# Designing a minibinder against an E. rectale DUF protein

The target is a domain of unknown function (DUF) from Eubacteriales, based on an E. rectale gene description.

Target sequence: MLTDRFIKNIEDQIEEAQVKLGYADESVRLYYPLASLEDILDEKFEDNEDCIKSLLSNEEIINSELGNMEFNNHGRNIEVVISPVGVKYVYENKKPSDFLVEFIGTFASNHHLKIEEIKEVFSKYGEYKCEDVPADSGFKWALYFVDSEEDEYVYCINEEMGHTIYHRFTKNDYKKLLEA

Starting minibinder: MSALEEIEEEVRKFQEAAIELDAIEQHFAAKALRQRVAEIAAEGGVDYDDVHRKYAPVFNSSGPVIQRVKR

The two are predicted to dock like this:
Amino acid sequence: MLTDRFIKNIEDQIEEAQVKLGYADESVRLYYPLASLEDILDEKFEDNEDCIKSLLSNEEIINSELGNMEFNNHGRNIEVVISPVGVKYVYENKKPSDFLVEFIGTFASNHHLKIEEIKEVFSKYGEYKCEDVPADSGFKWALYFVDSEEDEYVYCINEEMGHTIYHRFTKNDYKKLLEA
Amino acid sequence: MSALEEIEEEVRKFQEAAIELDAIEQHFAAKALRQRVAEIAAEGGVDYDDVHRKYAPVFNSSGPVIQRVKR
Repeated sequence: MLTDRFIKNIEDQIEEAQVKLGYADESVRLYYPLASLEDILDEKFEDNEDCIKSLLSNEEIINSELGNMEFNNHGRNIEVVISPVGVKYVYENKKPSDFLVEFIGTFASNHHLKIEEIKEVFSKYGEYKCEDVPADSGFKWALYFVDSEEDEYVYCINEEMGHTIYHRFTKNDYKKLLEA
Repeated sequence: MSALEEIEEEVRKFQEAAIELDAIEQHFAAKALRQRVAEIAAEGGVDYDDVHRKYAPVFNSSGPVIQRVKR
């Protein structure tokens, strides 16, 4: 299983929450559908309990700097609990990118953004693409960096009632959105 | 119940339900939430700009759902 991808995904989620919500050493709960974990780990499981058993037996996960993580069956999802120790580790050692800080801060300070203002934020940090997305996706645009190892997410943007919103997808979830 | 209290309750219900959703389902549920909150605000004479600003961290999303837990 690709445990480094899973640990990085957890860290990326904690980092976004720290930028959005301003906390640094409080417990975090993440809720992963089984299919999302299978994509991240590049491995299939029979069910949630099979996945949890595999995670709890993995030495890289048990010994990670995130500390002792809890994994609980939560209906359709696996609940991952990161203790304050693990969250503090991320805060002190895994600084969010300057792009992520500016991107989230821009949406927080101006809810009436134009797409050109969003493009300007991307343009500061690297080569990017902005593409129209099908209307039935619930978004108008998708933006992402070209050939970036640092940020492989797709930032989907919509305008509703004069307000701008975003949703950050993994590439796999973005592909699923387009196929739906 | 006031419009602001009704909005707060709708947001709370969404956050509890969202922990059962994948990223695509979260997106569509959040979209439905924003529409419902705008309707409540309009009916109650509440400025939607103020509501959007208050709940922006919930309205802008990434999957999986992150919740702050102190227990």

Every structure and binding effect here is predicted by computation, not measured.

## D49H and P64T

Predicted affinity for this mutant falls far below that of the starting design, our first reference. Originally, binder D49 hydrogen-bonds to target H163, and binder P64 rests against target Q13 and Y32. The mutant has no reliable docked structure, so neither substitution can be singled out.

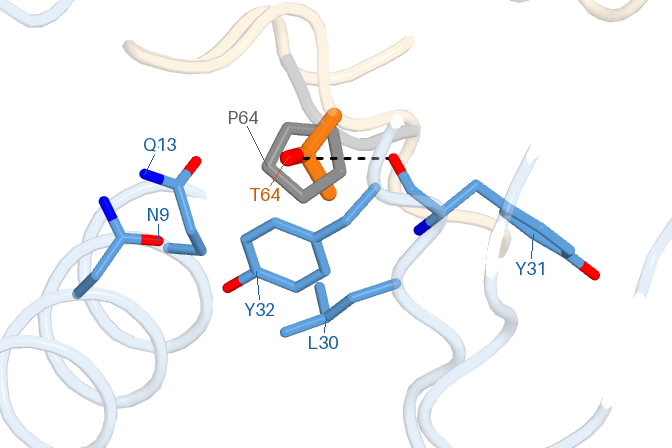
P64T near target Q13, Y31 and Y32, with the old side chain in gray, the new one in orange and target residues in blue. Here and below, any dashes link polar atoms that lie close in one sampled model; the text counts only contacts that most of the models share.

## Y48F and Q67Y

Here modelled binding is greatly diminished. In the reference, binder Y48 lies against target M161 and H163, while binder Q67 pairs its backbone with target R29 and touches Y31. The mutant trades away a hydroxyl and adds a bulky ring, but its placement is too uncertain to show which matters.

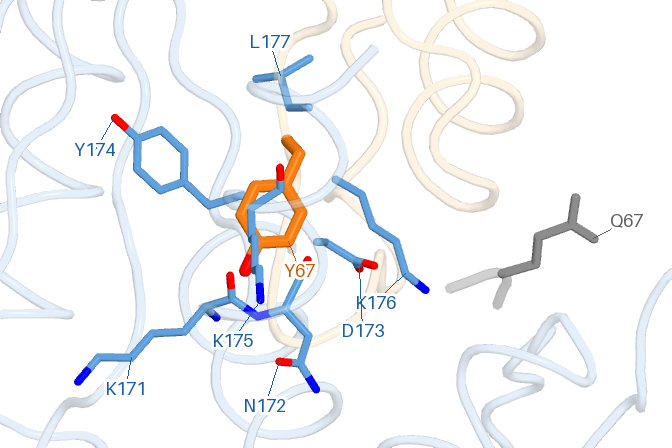
Q67Y, laid onto the reference pose, with target K171 through L177.

## Q35N and R53I

These substitutions push predicted binding sharply downward. Binder Q35 only grazes target M161, whereas binder R53 leans on target H111. A short, branched isoleucine may lack arginine's reach, though no dependable pose is available to confirm that.

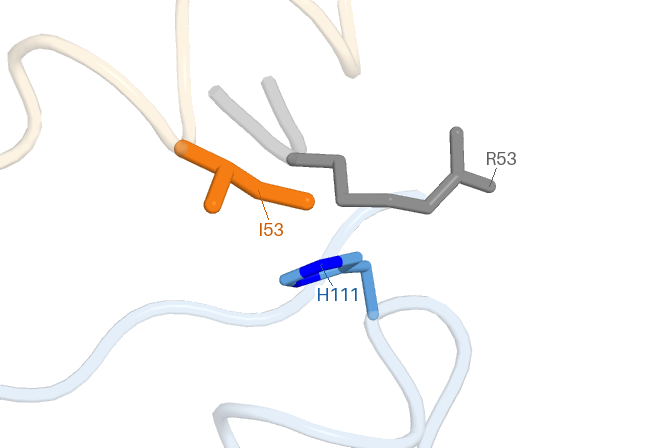
R53I, laid onto the reference pose, with target H111.

## F28E and V65M

The computed verdict on this pair is strongly unfavorable. Binder F28 sits against target S137, and binder V65 brushes target R29 to Y31. The mutant cannot be placed with confidence, and those modest contacts do not explain the loss.

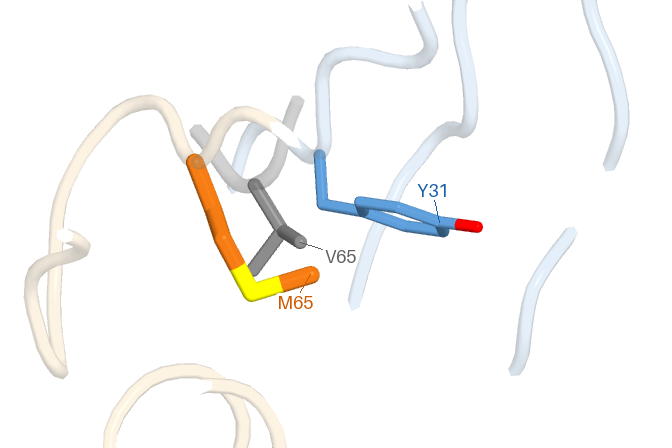
V65M beside target Y31.

## A56M and P64E

Predicted affinity ends up well short of the reference, again without a trustworthy pose. Binder A56 hardly reaches target H111, while binder P64 contacts target Q13 and Y32. Proline restricts the backbone, so replacing it may loosen the loop before the binder's strand.

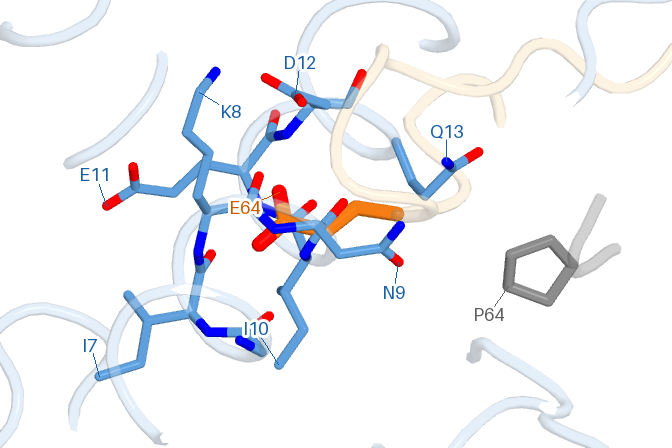
P64E, laid onto the reference pose, with target F6 through Q13.

## E25L and A56S

Modelled binding is enhanced, and this mutant becomes the reference. Binder L25 gives up the salt bridge that E25 made with target R76, and binder E20 loses its backbone hydrogen bond to that arginine. Binder S56, like the alanine, only skims target H111. The contacts leave the gain unexplained, but suggest that the salt bridge is dispensable.

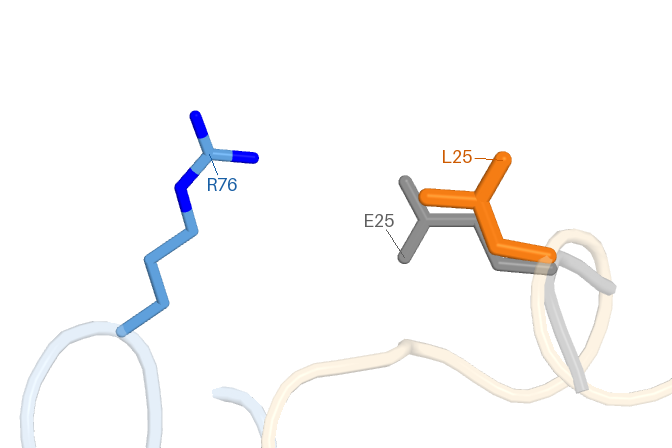
E25L beside target R76.

## I19K and H52F

This pair moves predicted binding downward, so the reference stands. Binder K19 keeps isoleucine's contacts with target Y31, H74 and N77, and binder F52 adds target I165 to its neighbors H111 and H163. The cost may lie elsewhere: binder S61 and V65 lose backbone pairing with target Y166 and Y31, respectively.

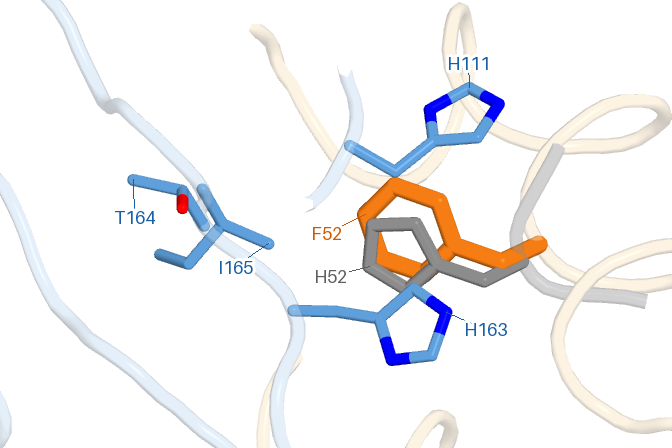
H52F among target H111, H163 and I165.

## I24Y and P57Q

The prediction for this mutant is heavily unfavorable. Binder I24 lies against target K176 and L177, while the larger tyrosine shifts to L177 and A180. Binder Q57 still touches target L21 but lacks proline's backbone hydrogen bond to target K20. Binder D49, H52 and S62 also lose contacts, suggesting a disturbance that spreads across the interface.

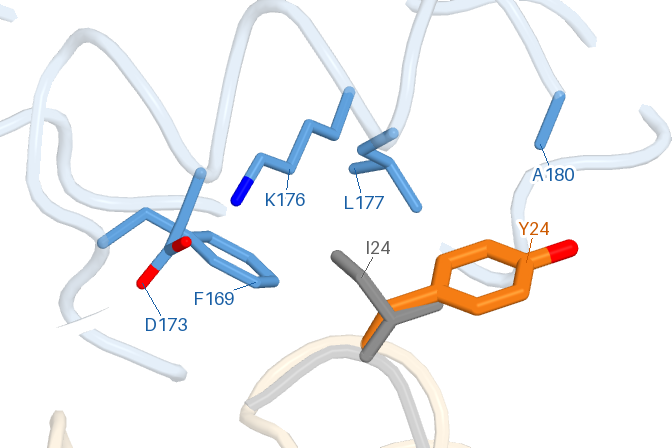
I24Y near target K176, L177 and A180.

## Q26H and G63H

Predicted affinity rises above the reference, and both substitutions carry forward. Binder H26 settles against target H167, which glutamine scarcely touched. Binder H63 retains glycine's backbone pairing with target R168 and adds contact with target P33. Binder L21 also gains a backbone hydrogen bond to target N77. The two rings plausibly fill spare room, though their contributions cannot be separated.

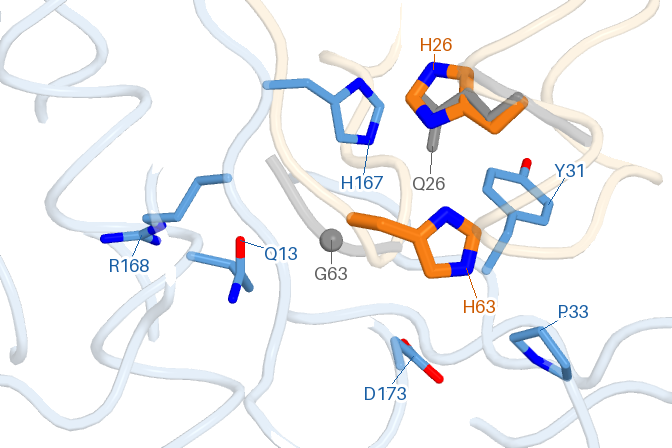
G63H and Q26H near target P33, H167 and R168.

## I19D, L25V, F59W and S62L

Computed binding is much weakened by this set. Binder D19, short and charged, loses isoleucine's hold on target H74 and N77 and only grazes Y31. Binder L62 touches target Y166 and H167, but cannot make serine's side-chain hydrogen bonds, and the links to target Q13, E16 and R168 disappear. Binder V25 and W59 make no lasting contact, so positions 19 and 62 are the likelier culprits.

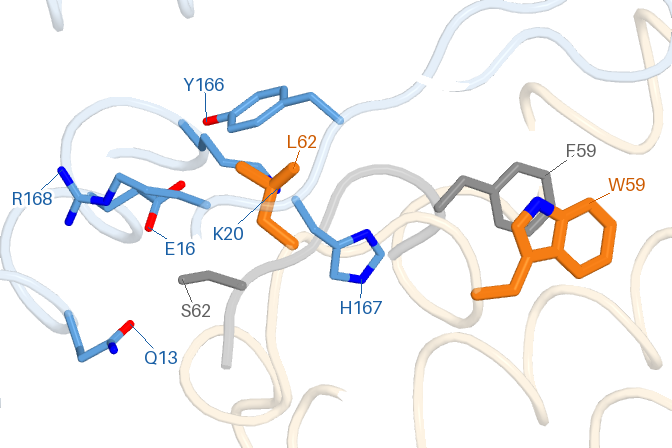
S62L and F59W near target Q13, E16, Y166, H167 and R168.

## L21A and P64T

Together these drive predicted binding steeply down. Binder A21 loses leucine's backbone hydrogen bond to target N77, and binder T64 keeps target Y32 but lets go of Q13. Binder residues 19, 22 and 23 shed contacts too, as though the turn between the first two helices has shifted.

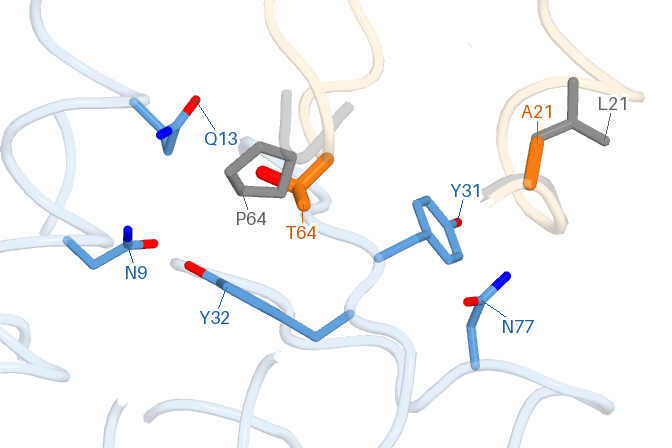
P64T and L21A near target Q13, Y32 and N77.

## E20W and F59I

The modelled effect is very unfavorable, with no credible docked structure. Binder E20 lightly touches target H74, R76 and N77, and binder F59 does the same at target I165 and Y166. Such faint contacts explain little; an effect on the binder's own fold is possible.

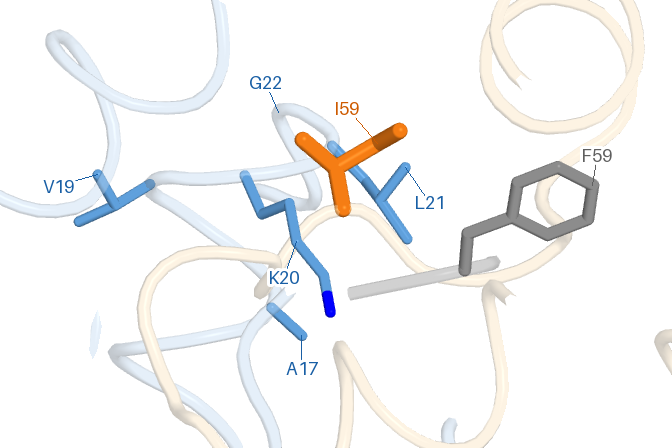
F59I, laid onto the reference pose, with target A17, K20 and L21.

## Y48F and D49E

Predicted affinity stays about level, and the reference is kept. Binder F48 holds target H163 but loses M161. The longer binder E49 keeps the hydrogen bond to target H163 and also reaches H112, so loss and gain may cancel. This result hints that Q67Y was the greater problem in the earlier Y48F mutant.

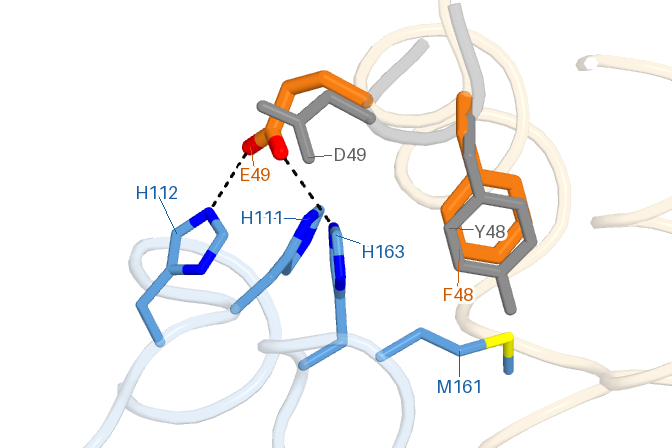
D49E and Y48F near target H112, M161 and H163.

## I19K, F28R, K31R and H52F

Modelled binding is strengthened, and all four substitutions enter the reference. Binder K19 again preserves its contacts, and binder F52 again reaches target I165. Binder R28 leaves target S137, and binder R31 loses lysine's salt bridge to target E160, so both arginines touch the target only lightly. Meanwhile, binder E20 gains contact with target H74 and G75, and binder D49 bonds to target H112.

I19K and H52F lowered predicted binding before, but this time the backbone pairings survive. The difference could come from the arginines or from the histidines now at binder positions 26 and 63.

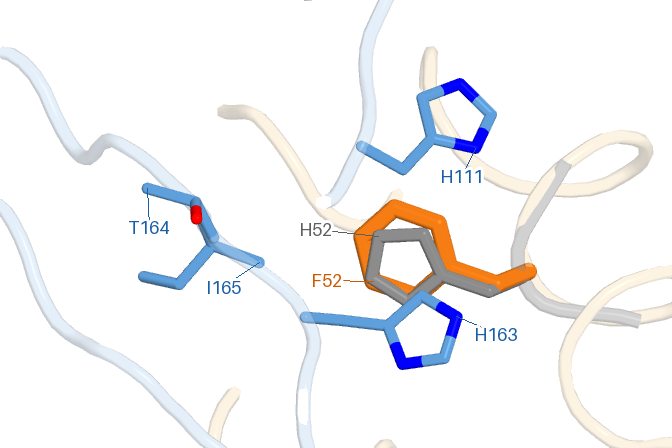
H52F with target H111, H163, T164 and I165.

## L25A and P64I

This pair sends predicted binding a long way down. Binder A25 loses only a glancing touch on target R76. Binder I64 actually adds contact with target L30 and backbone pairing with Y31, but binder S61 loses its hydrogen bonds to target Y166, H167 and R168. The loop seems to gain on one side at the expense of the other.

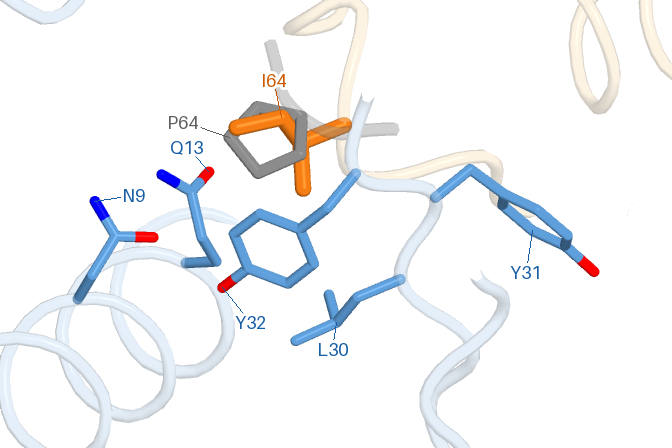
P64I near target Q13, L30, Y31 and Y32.

## A17E, H26K, Q35R and Q67E

The computed call is unfavorable. Binder E67 keeps its pairing with target R29 and adds a hydrogen bond to Y31, while binder E17 and R35 make no steady contact. However, binder K26 loses histidine's contact with target H167, and binder H63 no longer pairs with target R168. Those losses may outweigh the new bond.

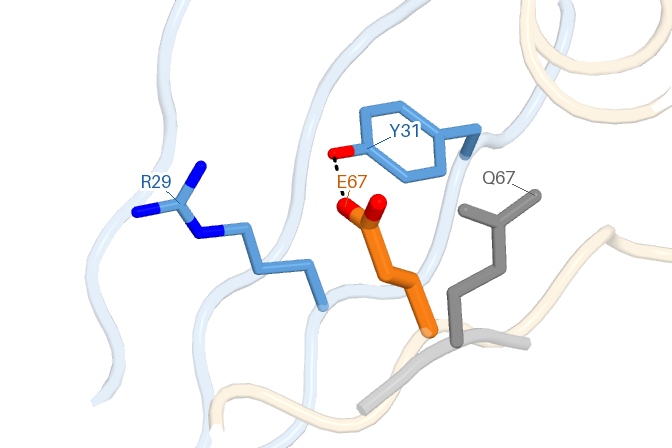
Q67E beside target R29 and Y31.

## L25K, P57Y, F59V and N60E

Predicted affinity drops far beneath the reference. Binder Y57 loses target L21, and both it and binder E60 give up backbone hydrogen bonds to target K20. E60 touches target F107, I165 and Y166, but lacks asparagine's bond to the Y166 backbone and brings a charge into largely nonpolar surroundings. Binder K25 and V59 stay off the target, so positions 57 and 60 are the more probable cause.

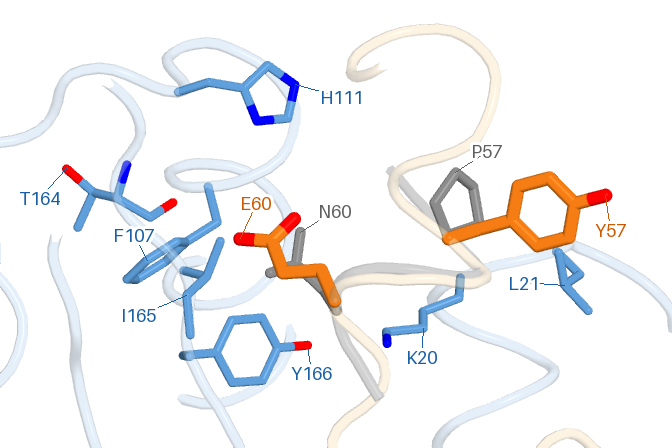
N60E and P57Y near target K20, L21, F107, I165 and Y166.

## A38F and I66Y

Modelled binding is essentially unaffected, and the reference stays. Binder F38 touches target M161 just as alanine does, and binder Y66 meets the same target residues as isoleucine: Q13, I14, A17, V28 and L30. Binder R68 trades its salt bridge with target E26 for contacts with target L21 and G22. Both sites appear to accept a ring without obvious benefit.

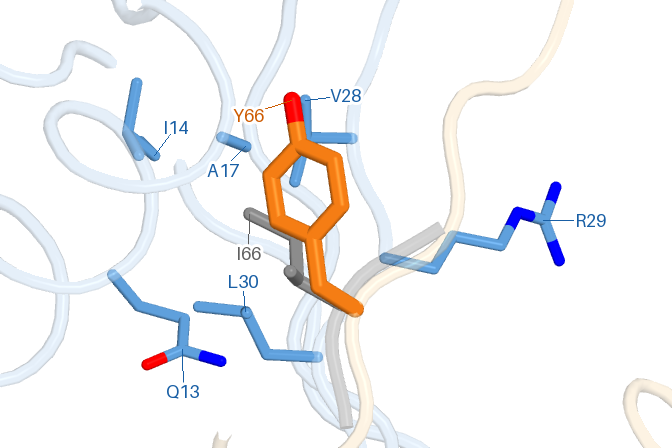
I66Y among target Q13, I14, A17, V28 and L30.

## What this target wants from a binder

The best design carries I19K, E25L, Q26H, F28R, K31R, H52F, A56S and G63H. It has a confidently modelled interface and is predicted to bind far better than the start.

Final sequence: MSALEEIEEEVRKFQEAAKELDAILHHRAARALRQRVAEIAAEGGVDYDDVFRKYSPVFNSSHPVIQRVKR

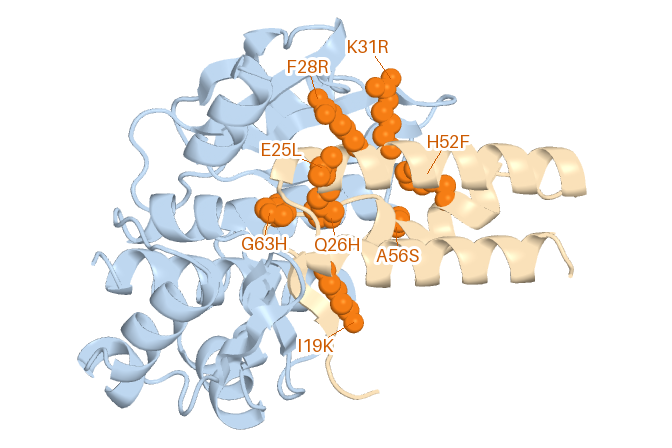
The whole final complex, with the target in pale blue, the binder in pale orange and the changed side chains as orange spheres.

The predictions favor preserving backbone pairing on two fronts: binder V65, Q67 and V69 along target Y31, R29 and S27, and binder S61 and H63 along target Y166 and R168. The surrounding stretch appears to need P57, a small polar N60 and S62, and P64. Every mutant replacing one of those four fares much worse, although each carries other substitutions too.

Elsewhere, the models favor a long side chain at binder 19 against target Y31 and H74, leucine at 21, and isoleucine at 24 against target K176 and L177. Histidines at binder 26 and 63 suit target H167 and P33. Target H111, H112, M161 and H163 are met by binder rings at 48 and 52, an acid at 49 and arginine at 53. Binder R34 supplies a salt bridge to target E160, and binder 66 takes a large, mostly nonpolar residue.

The salt bridges from binder 25 and 31 look expendable, and extra bulk at 38 and 66 brings no predicted gain. Above all, the predictions argue against buying a new local contact at the cost of the hydrogen bonds that hold the binder's loop and strand on the target.